The target was NEDD8, a small ubiquitin-like protein of animals that is attached to cullins to regulate their ubiquitin ligase activity. The site covered the hydrophobic face of its β-sheet, the flanking loops and the C-terminal tail of this sequence.

Target sequence: MLIKVKTLTGKEIEIDIEPTDKVERIKERVEEKEGIPPQQQRLIYSGKQMNDEETAADYKIQGGSVLHLVLAPRGGLLYHCPSIQIHS

Starting minibinder, 89 residues: GSVEDLSPEELKELLEYYGAMKIQYKLMVEREPEDIPVPEEVIRESRRNLRKALEELRSEAFRRAVRKSGKIDPEDYEELIREIEEMLQ

The predicted pose of the binder on its target:
Amino acid sequence: MLIKVKTLTGKEIEIDIEPTDKVERIKERVEEKEGIPPQQQRLIYSGKQMNDEETAADYKIQGGSVLHLVLAPRGGLLYHCPSIQIHS
Amino acid sequence: GSVEDLSPEELKELLEYYGAMKIQYKLMVEREPEDIPVPEEVIRESRRNLRKALEELRSEAFRRAVRKSGKIDPEDYEELIREIEEMLQ
């Protein structure tokens, strides 16, 4: 099923997942498209931060669902971000 | 356009965007010792943006839009407001 991942800057990507996919797998798909390490990713659905060990089905994610991506200040990389800077 | 011009789907997405802003701010202020320091200016900007979102969320126009949407649980909307208020106090 296809879902969308949006950032606070308005960037939007589509990824193809299965209901049985864990959130950690979803983060790997985001890394493939955006180059952001999963350790820096926080995925948000229905206003709640998602846990890596839970599945898309646990959050009732369906085709066309929209997840929001925010970045944690981890990993020591310097990024230009409107809401956050990460330094190493 | 006003928030009342949004479709129910657009309004729900806007609420989730505000929830993401809240979590972004939380991650910057509730850091672990091994996290990299976030510059104070970045934290202040995030706090200002979250406060502006709160003012919009509390507006009568936003409240009317939530009531008219039919797709938004009013308790989820009120909880978001309370969480942001607590974080900004």
């Amino acid at each position: 099923m296809l879902i969308k991942v949006k950032t606070l800057t308005g960037k939007e990507i589509e990824i193809d997942i299965e209901p049985t996919d864990k959130v950690e797998r979803i983060k790997e798909r985001v890394e493939e498209k955006e180059g952001i390490p999963p350790q820096q990713q926080r995925l948000i659905y229905s206003g709640k931060q998602m846990n890596d060990e839970e599945t898309a089905a646990d959050y009732k994610i369906q085709g066309g669902s929209v997840l929001h991506l925010v970045l944690a200040p981890r990993g020591g990389l310097l990024y230009h971000c409107p809401s956050i800077q990460i330094h190493s | 356009g006003s928030v009342e011009d949004l479709s129910p789907e657009e309004l729900k997405e806007l609420l989730e965007y505000y929830g993401a802003m809240k979590i972004q701010y939380k991650l910057m202020v509730e850091r672990e010792p091994e996290d990299i320091p976030v510059p104070e200016e970045v934290i202040r900007e995030s706090r200002r943006n979250l406060r502006k979102a709160l003012e919009e969320l509390r507006s009568e126009a936003f409240r009317r839009a939530v009531r008219k949407s039919g797709k938004i649980d009013p308790e989820d909307y009120e909880e978001l407001i309370r969480e942001i208020e607590e974080m900004l106090q």

The binder's first helix lay across target L8, I44, H68 and V70, and the loop after it ran alongside target P73 and R74. All structures and outcomes here are computed predictions, not laboratory measurements.

## Candidate 1: P39N

Binder P39, in the loop after helix 1, had no lasting contact with the target. Carrying P39N, the binder was predicted to bind worse than the starting design, which remained the current lead. The variant could not be placed reliably. Proline restricts the backbone, so it may have held this loop in shape.

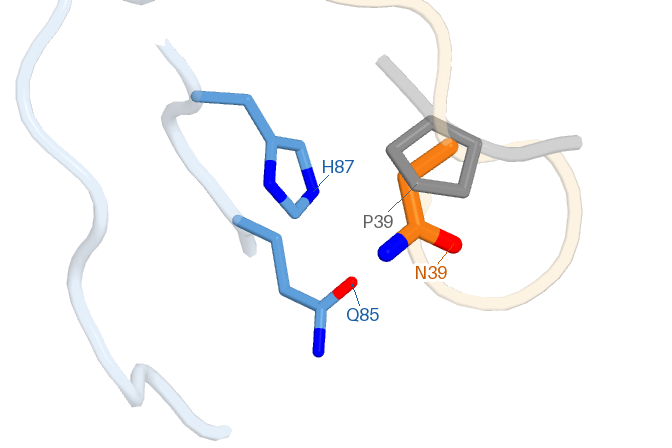
P39N overlaid on the earlier pose, with the old side chain gray, the new one orange, and target Q85 and H87 blue. Only one of the repeated predictions is pictured each time, with dashes for its possible hydrogen bonds; only those that persist from model to model count as bonds in the text.

## Candidate 2: I23T

Binder I23, on helix 1, rested against target I44. Modelling of I23T indicated impaired binding, and the swap was dropped. No dependable arrangement emerged, but the smaller, more polar threonine probably covered this hydrophobic patch poorly.

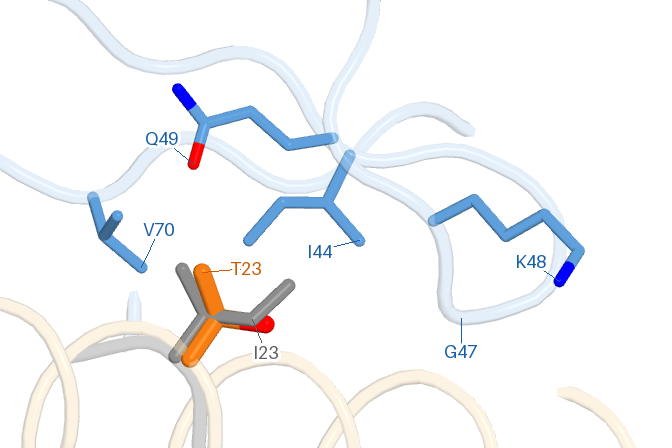
I23T overlaid on the earlier pose, near target I44, Q49 and V70.

## Candidate 3: Y17R

Binder Y17, on helix 1, lay against target L8 and hydrogen-bonded to its backbone. For the Y17R variant, predicted binding held about level, and the current lead stayed. Arginine kept that bond and added one to the backbone of target Q85. Binder M21 reached target L8 while binder L27 left target R42, so gains and losses may have cancelled.

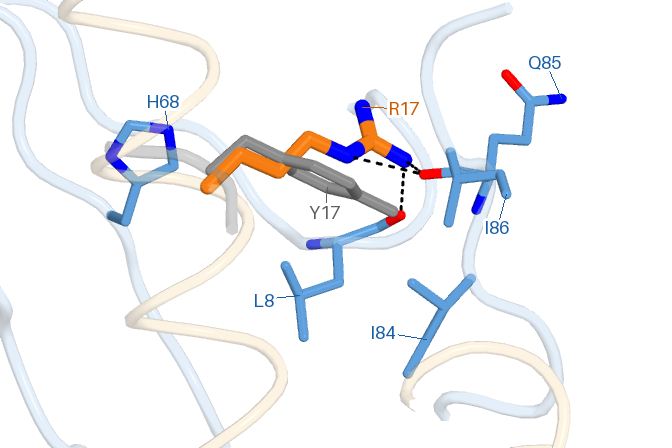
Y17R with target L8, H68 and Q85.

## Candidate 4: V42Y

Binder V42, on helix 2, only grazed target I84. With V42Y, the binder was predicted to bind better, and it became the current lead. Tyrosine settled against target C81, its larger ring plausibly spanning a gap to the tail. Elsewhere, binder E13 gained a hydrogen bond to target H68, and binder L14 and I36 met target H87 and L78, respectively.

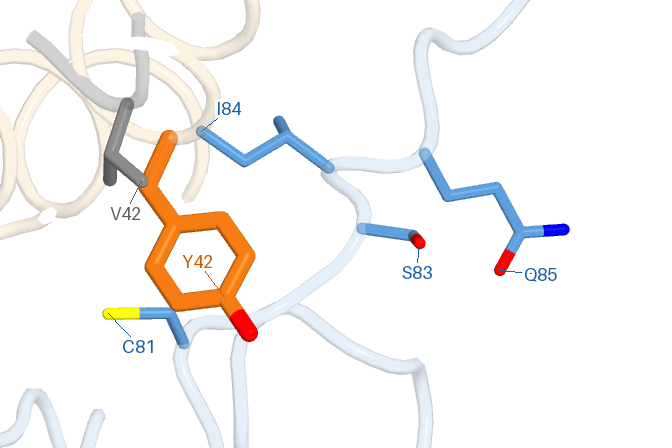
V42Y with target C81, S83 and I84.

## Candidate 5: E16S

Binder E16, on helix 1, touched target S46 and hydrogen-bonded to its backbone. The computed result for E16S was essentially unaltered binding, so the current lead stood. Serine kept the bond and nestled against target I44, Y45 and H68. The binder shifted, however, costing its E13 and Y17 their hydrogen bonds to the target, which perhaps offset the closer fit.

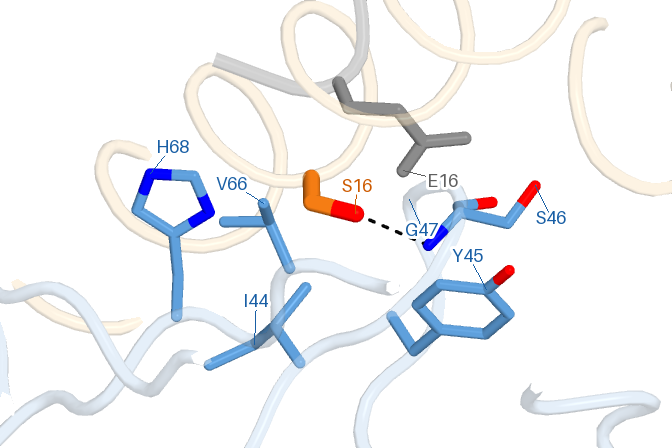
E16S with target I44, Y45, S46 and H68.

## Candidate 6: P37R

Binder P37, in the loop, made only glancing contact with target L78. For P37R, predicted binding strength fell sharply, and proline stayed. There was no trustworthy pose to inspect. As at position 39, the proline's value probably lay in shaping the loop.

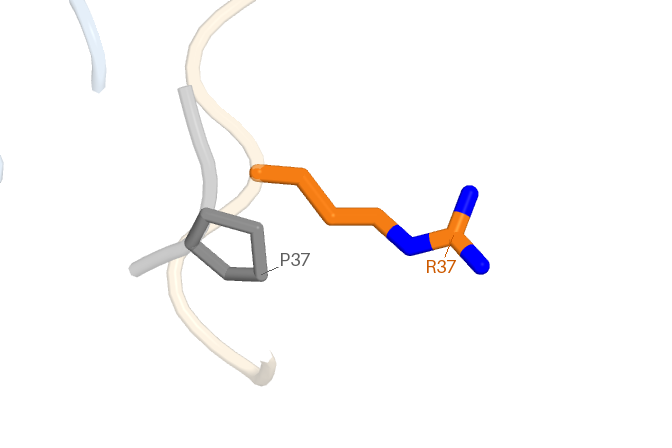
P37R overlaid on the earlier pose, with no target residue near enough to draw.

## Candidate 7: E34D and D35Y

In the binder's loop, E34 had no regular partner, while D35 lay against target P73 and formed a salt bridge with R74. Carrying E34D and D35Y, the binder was expected to bind far worse, and neither was kept. Its placement was uncertain. Losing the charge pair is a plausible cause, although the swaps were not tested separately.

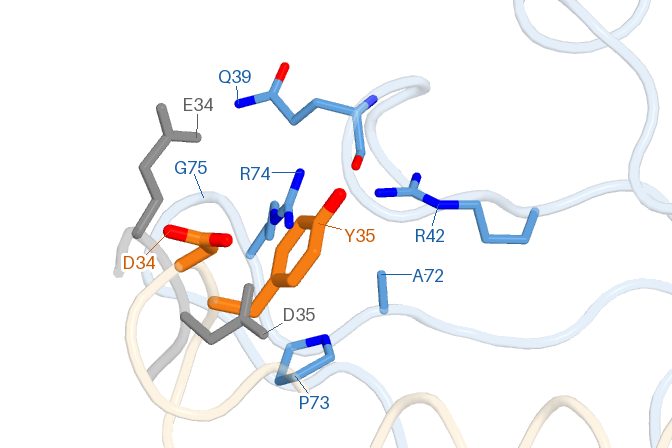
E34D and D35Y overlaid on the earlier pose, near target P73 and R74.

## Candidate 8: Q24N and E34Y

Binder Q24, on helix 1, contacted target L8 and V70 and hydrogen-bonded to the backbone of L71; binder E34 had no stable contact. Modelling of Q24N with E34Y gave severely impaired binding, and the pair was discarded. No clear pose resulted. The shorter asparagine may have fallen short of glutamine's partners, but E34Y could also have contributed.

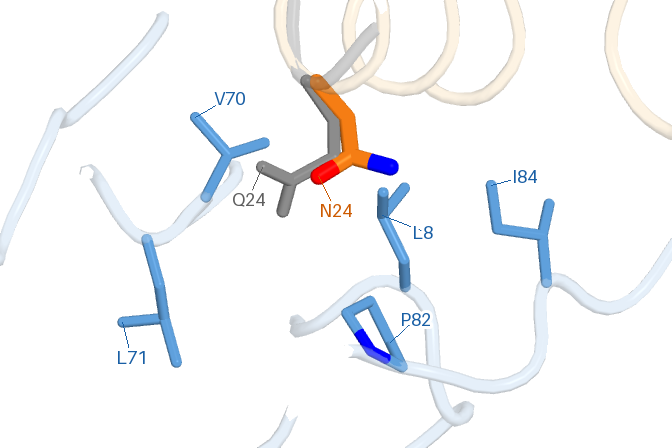
Q24N overlaid on the earlier pose, near target L8, V70 and L71.

## Candidate 9: Y17R

In the current lead, which carried Y42, binder Y17 touched target L8 and Q85 and hydrogen-bonded to both backbones. For the Y17R variant, predicted binding strengthened, making it the current lead. Arginine exchanged those contacts for one with target H87, and binder I36 gained target Y79. The contacts do not readily explain the gain, but the contrast with candidate 3 suggests that it depended on Y42.

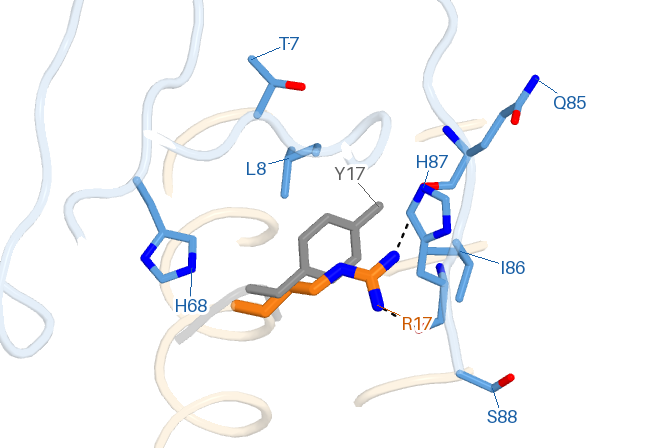
Y17R with target L8, Q85 and H87.

## Candidate 10: L15Y

Binder L15, on helix 1, did not consistently reach the target. With L15Y, the binder was predicted to bind worse, leaving the current lead in place. Tyrosine found no steady partner either. Binder E32 lost its salt bridge to target R74 while nearby loop residues gained contacts, so the cause was unclear.

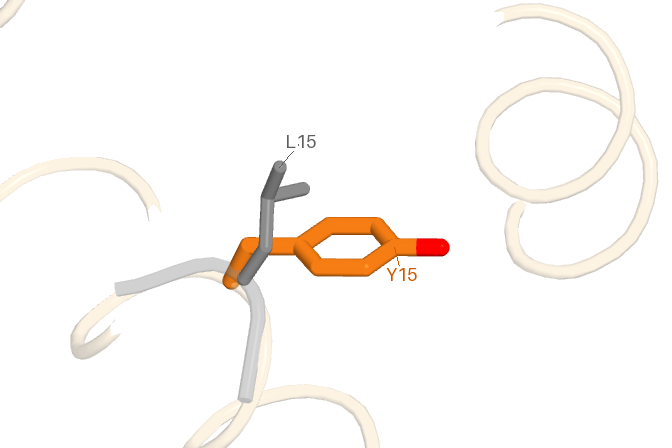
L15Y, with no target residue near enough to draw.

## Candidate 11: N49Q

Binder N49, on helix 2, leaned on target I86. The calculation for N49Q showed weakened binding, and the swap was set aside. Glutamine kept target I86, touched I84 and hydrogen-bonded to the I84 backbone. These added contacts do not account for the decline.

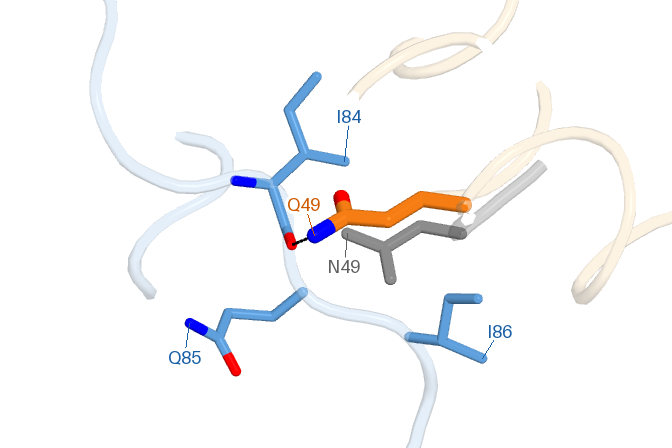
N49Q with target I84, Q85 and I86.

## Candidate 12: Q24V

Binder Q24 still sat against target L8 and V70, bonded to the backbone of L71. For Q24V, computed binding strength dropped steeply, and glutamine was retained. The variant had no well-defined pose. Valine is short, cannot make that bond and favors helices less. Together with candidate 8, this suggested that glutamine's reach mattered.

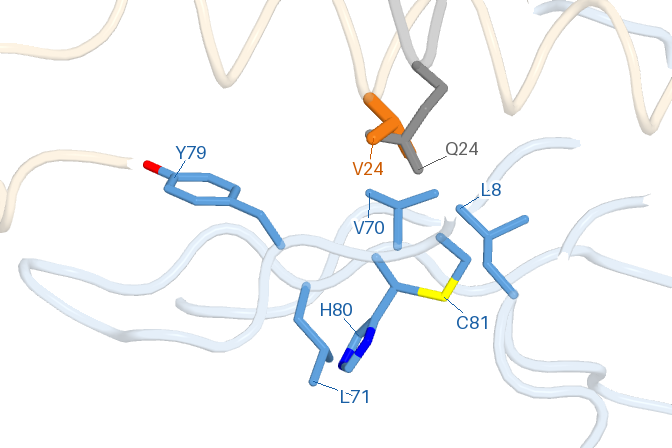
Q24V with target L8, V70 and L71.

## Candidate 13: M28I and E32D

Binder M28, on helix 1, brushed target Y79 and I84, and E32 in the binder's loop formed a salt bridge with target R74. Carrying M28I and E32D, the binder was predicted to bind far worse, and both were dropped. It could not be positioned with confidence. A β-branched residue in the helix, a shorter acid, or both might have been responsible.

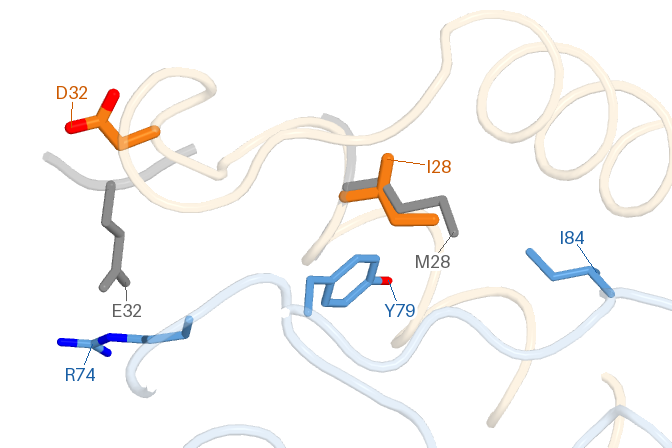
M28I and E32D overlaid on the earlier pose, near target R74, Y79 and I84.

## Candidate 14: L15Y and E16S

Binder L15 had no persistent contact, and its neighbor E16 now only skimmed target S46 and H68. Modelling of L15Y with E16S gave greatly improved binding, and this became the current lead. Tyrosine lay against target S46 and G47, while serine hydrogen-bonded to both backbones. Binder K12 also bonded to target S46, and binder E13 met target V66. In exchange, binder Q24 lost its bond to target L71, and binder L27 and N49 left target R42 and I86.

L15Y alone had hurt the same lead, and E16S had been neutral in an earlier one. The small serine probably let the helix approach the target loop closely enough for tyrosine to engage.

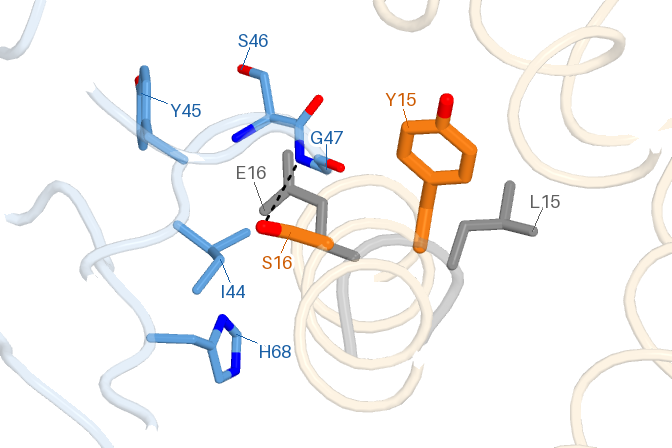
L15Y and E16S with target Y45, S46, G47 and H68.

## Candidate 15: N49Q

Binder N49 now had no regular target partner. For the N49Q variant, predicted binding strength stayed about the same, and the current lead was kept. Glutamine only grazed target Q85, I86 and S88, while binder A20 picked up target L8, apparently too little to matter.

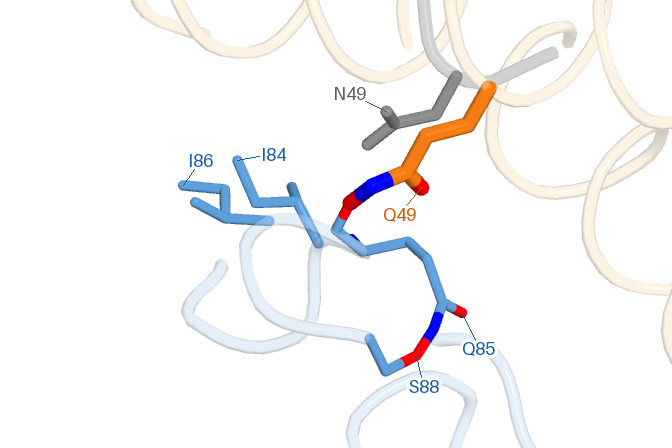
N49Q with target Q85, I86 and S88.

## Candidate 16: E45F and N49L

On binder helix 2, E45 rested on target I84, while N49 remained unengaged. With E45F and N49L, the binder was expected to bind much like the current lead, and neither was adopted. Leucine took over target I84, and phenylalanine scarcely reached target P82, so one contact may simply have replaced another.

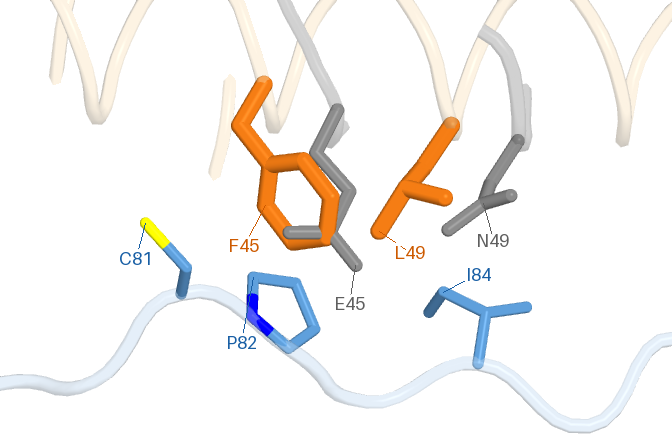
E45F and N49L with target C81, P82 and I84.

## Candidate 17: A20W

Binder A20, on helix 1, was tucked against target I44 and H68. The prediction for A20W was heavily impaired binding, so alanine stayed. No reliable complex emerged. Tryptophan most likely had no room where the helix lay so close to the sheet.

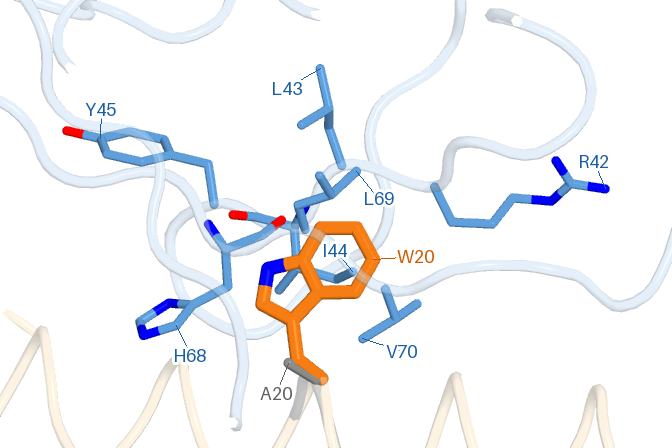
A20W overlaid on the earlier pose, near target I44, H68 and V70.

## The best design

Candidate 14 was best overall, carrying L15Y, E16S, Y17R and V42Y. It was predicted to bind far better than the start, with a confidently modelled interface.

Final sequence: GSVEDLSPEELKELYSRYGAMKIQYKLMVEREPEDIPVPEEYIRESRRNLRKALEELRSEAFRRAVRKSGKIDPEDYEELIREIEEMLQ

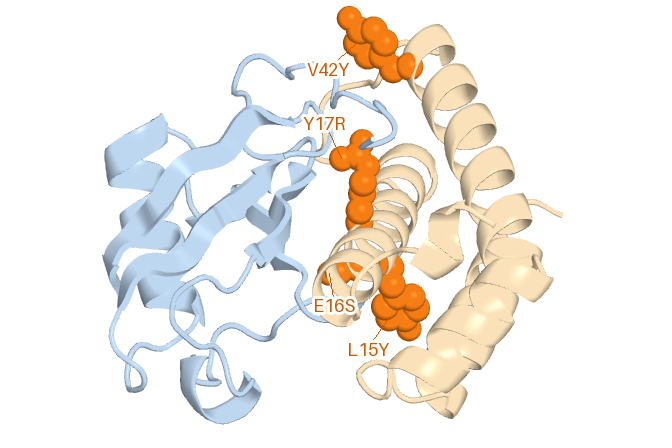
The final complex, with the target pale blue, the binder pale orange and the side chains changed from the start as orange spheres.

## What this target wants

The predictions favored a helix fitted closely to target L8, I44, H68 and V70. On the binder, that meant a small residue at 20, a substantial hydrophobic one at 23 and glutamine at 24, which kept its packing even after losing its hydrogen bond. Target S46 and G47 were best served by binder Y15 paired with a small hydrogen-bonding serine at 16. Binder R17, favored once Y42 was present, finished against target L8 and H68. At the edges, binder E13 and D76 formed salt bridges with target K6 and K48, though neither was varied.

Along the target's tail, the predictions favored a large aromatic residue at binder 42, where tyrosine met target C81. They also favored preserving the binder's loop, in which I36 paired backbone to backbone with target P73, and both I36 and V38 covered target P73 and Y79.

They disfavored bulk at binder 20, shorter side chains at 23 or 24, tyrosine at 15 without serine at 16, and replacing P37 or P39 despite their scant contacts. Paired swaps involving the loop's acidic residues also fared poorly, with no single swap isolated as the cause, and the changes tried at 45 and 49 brought no predicted gain.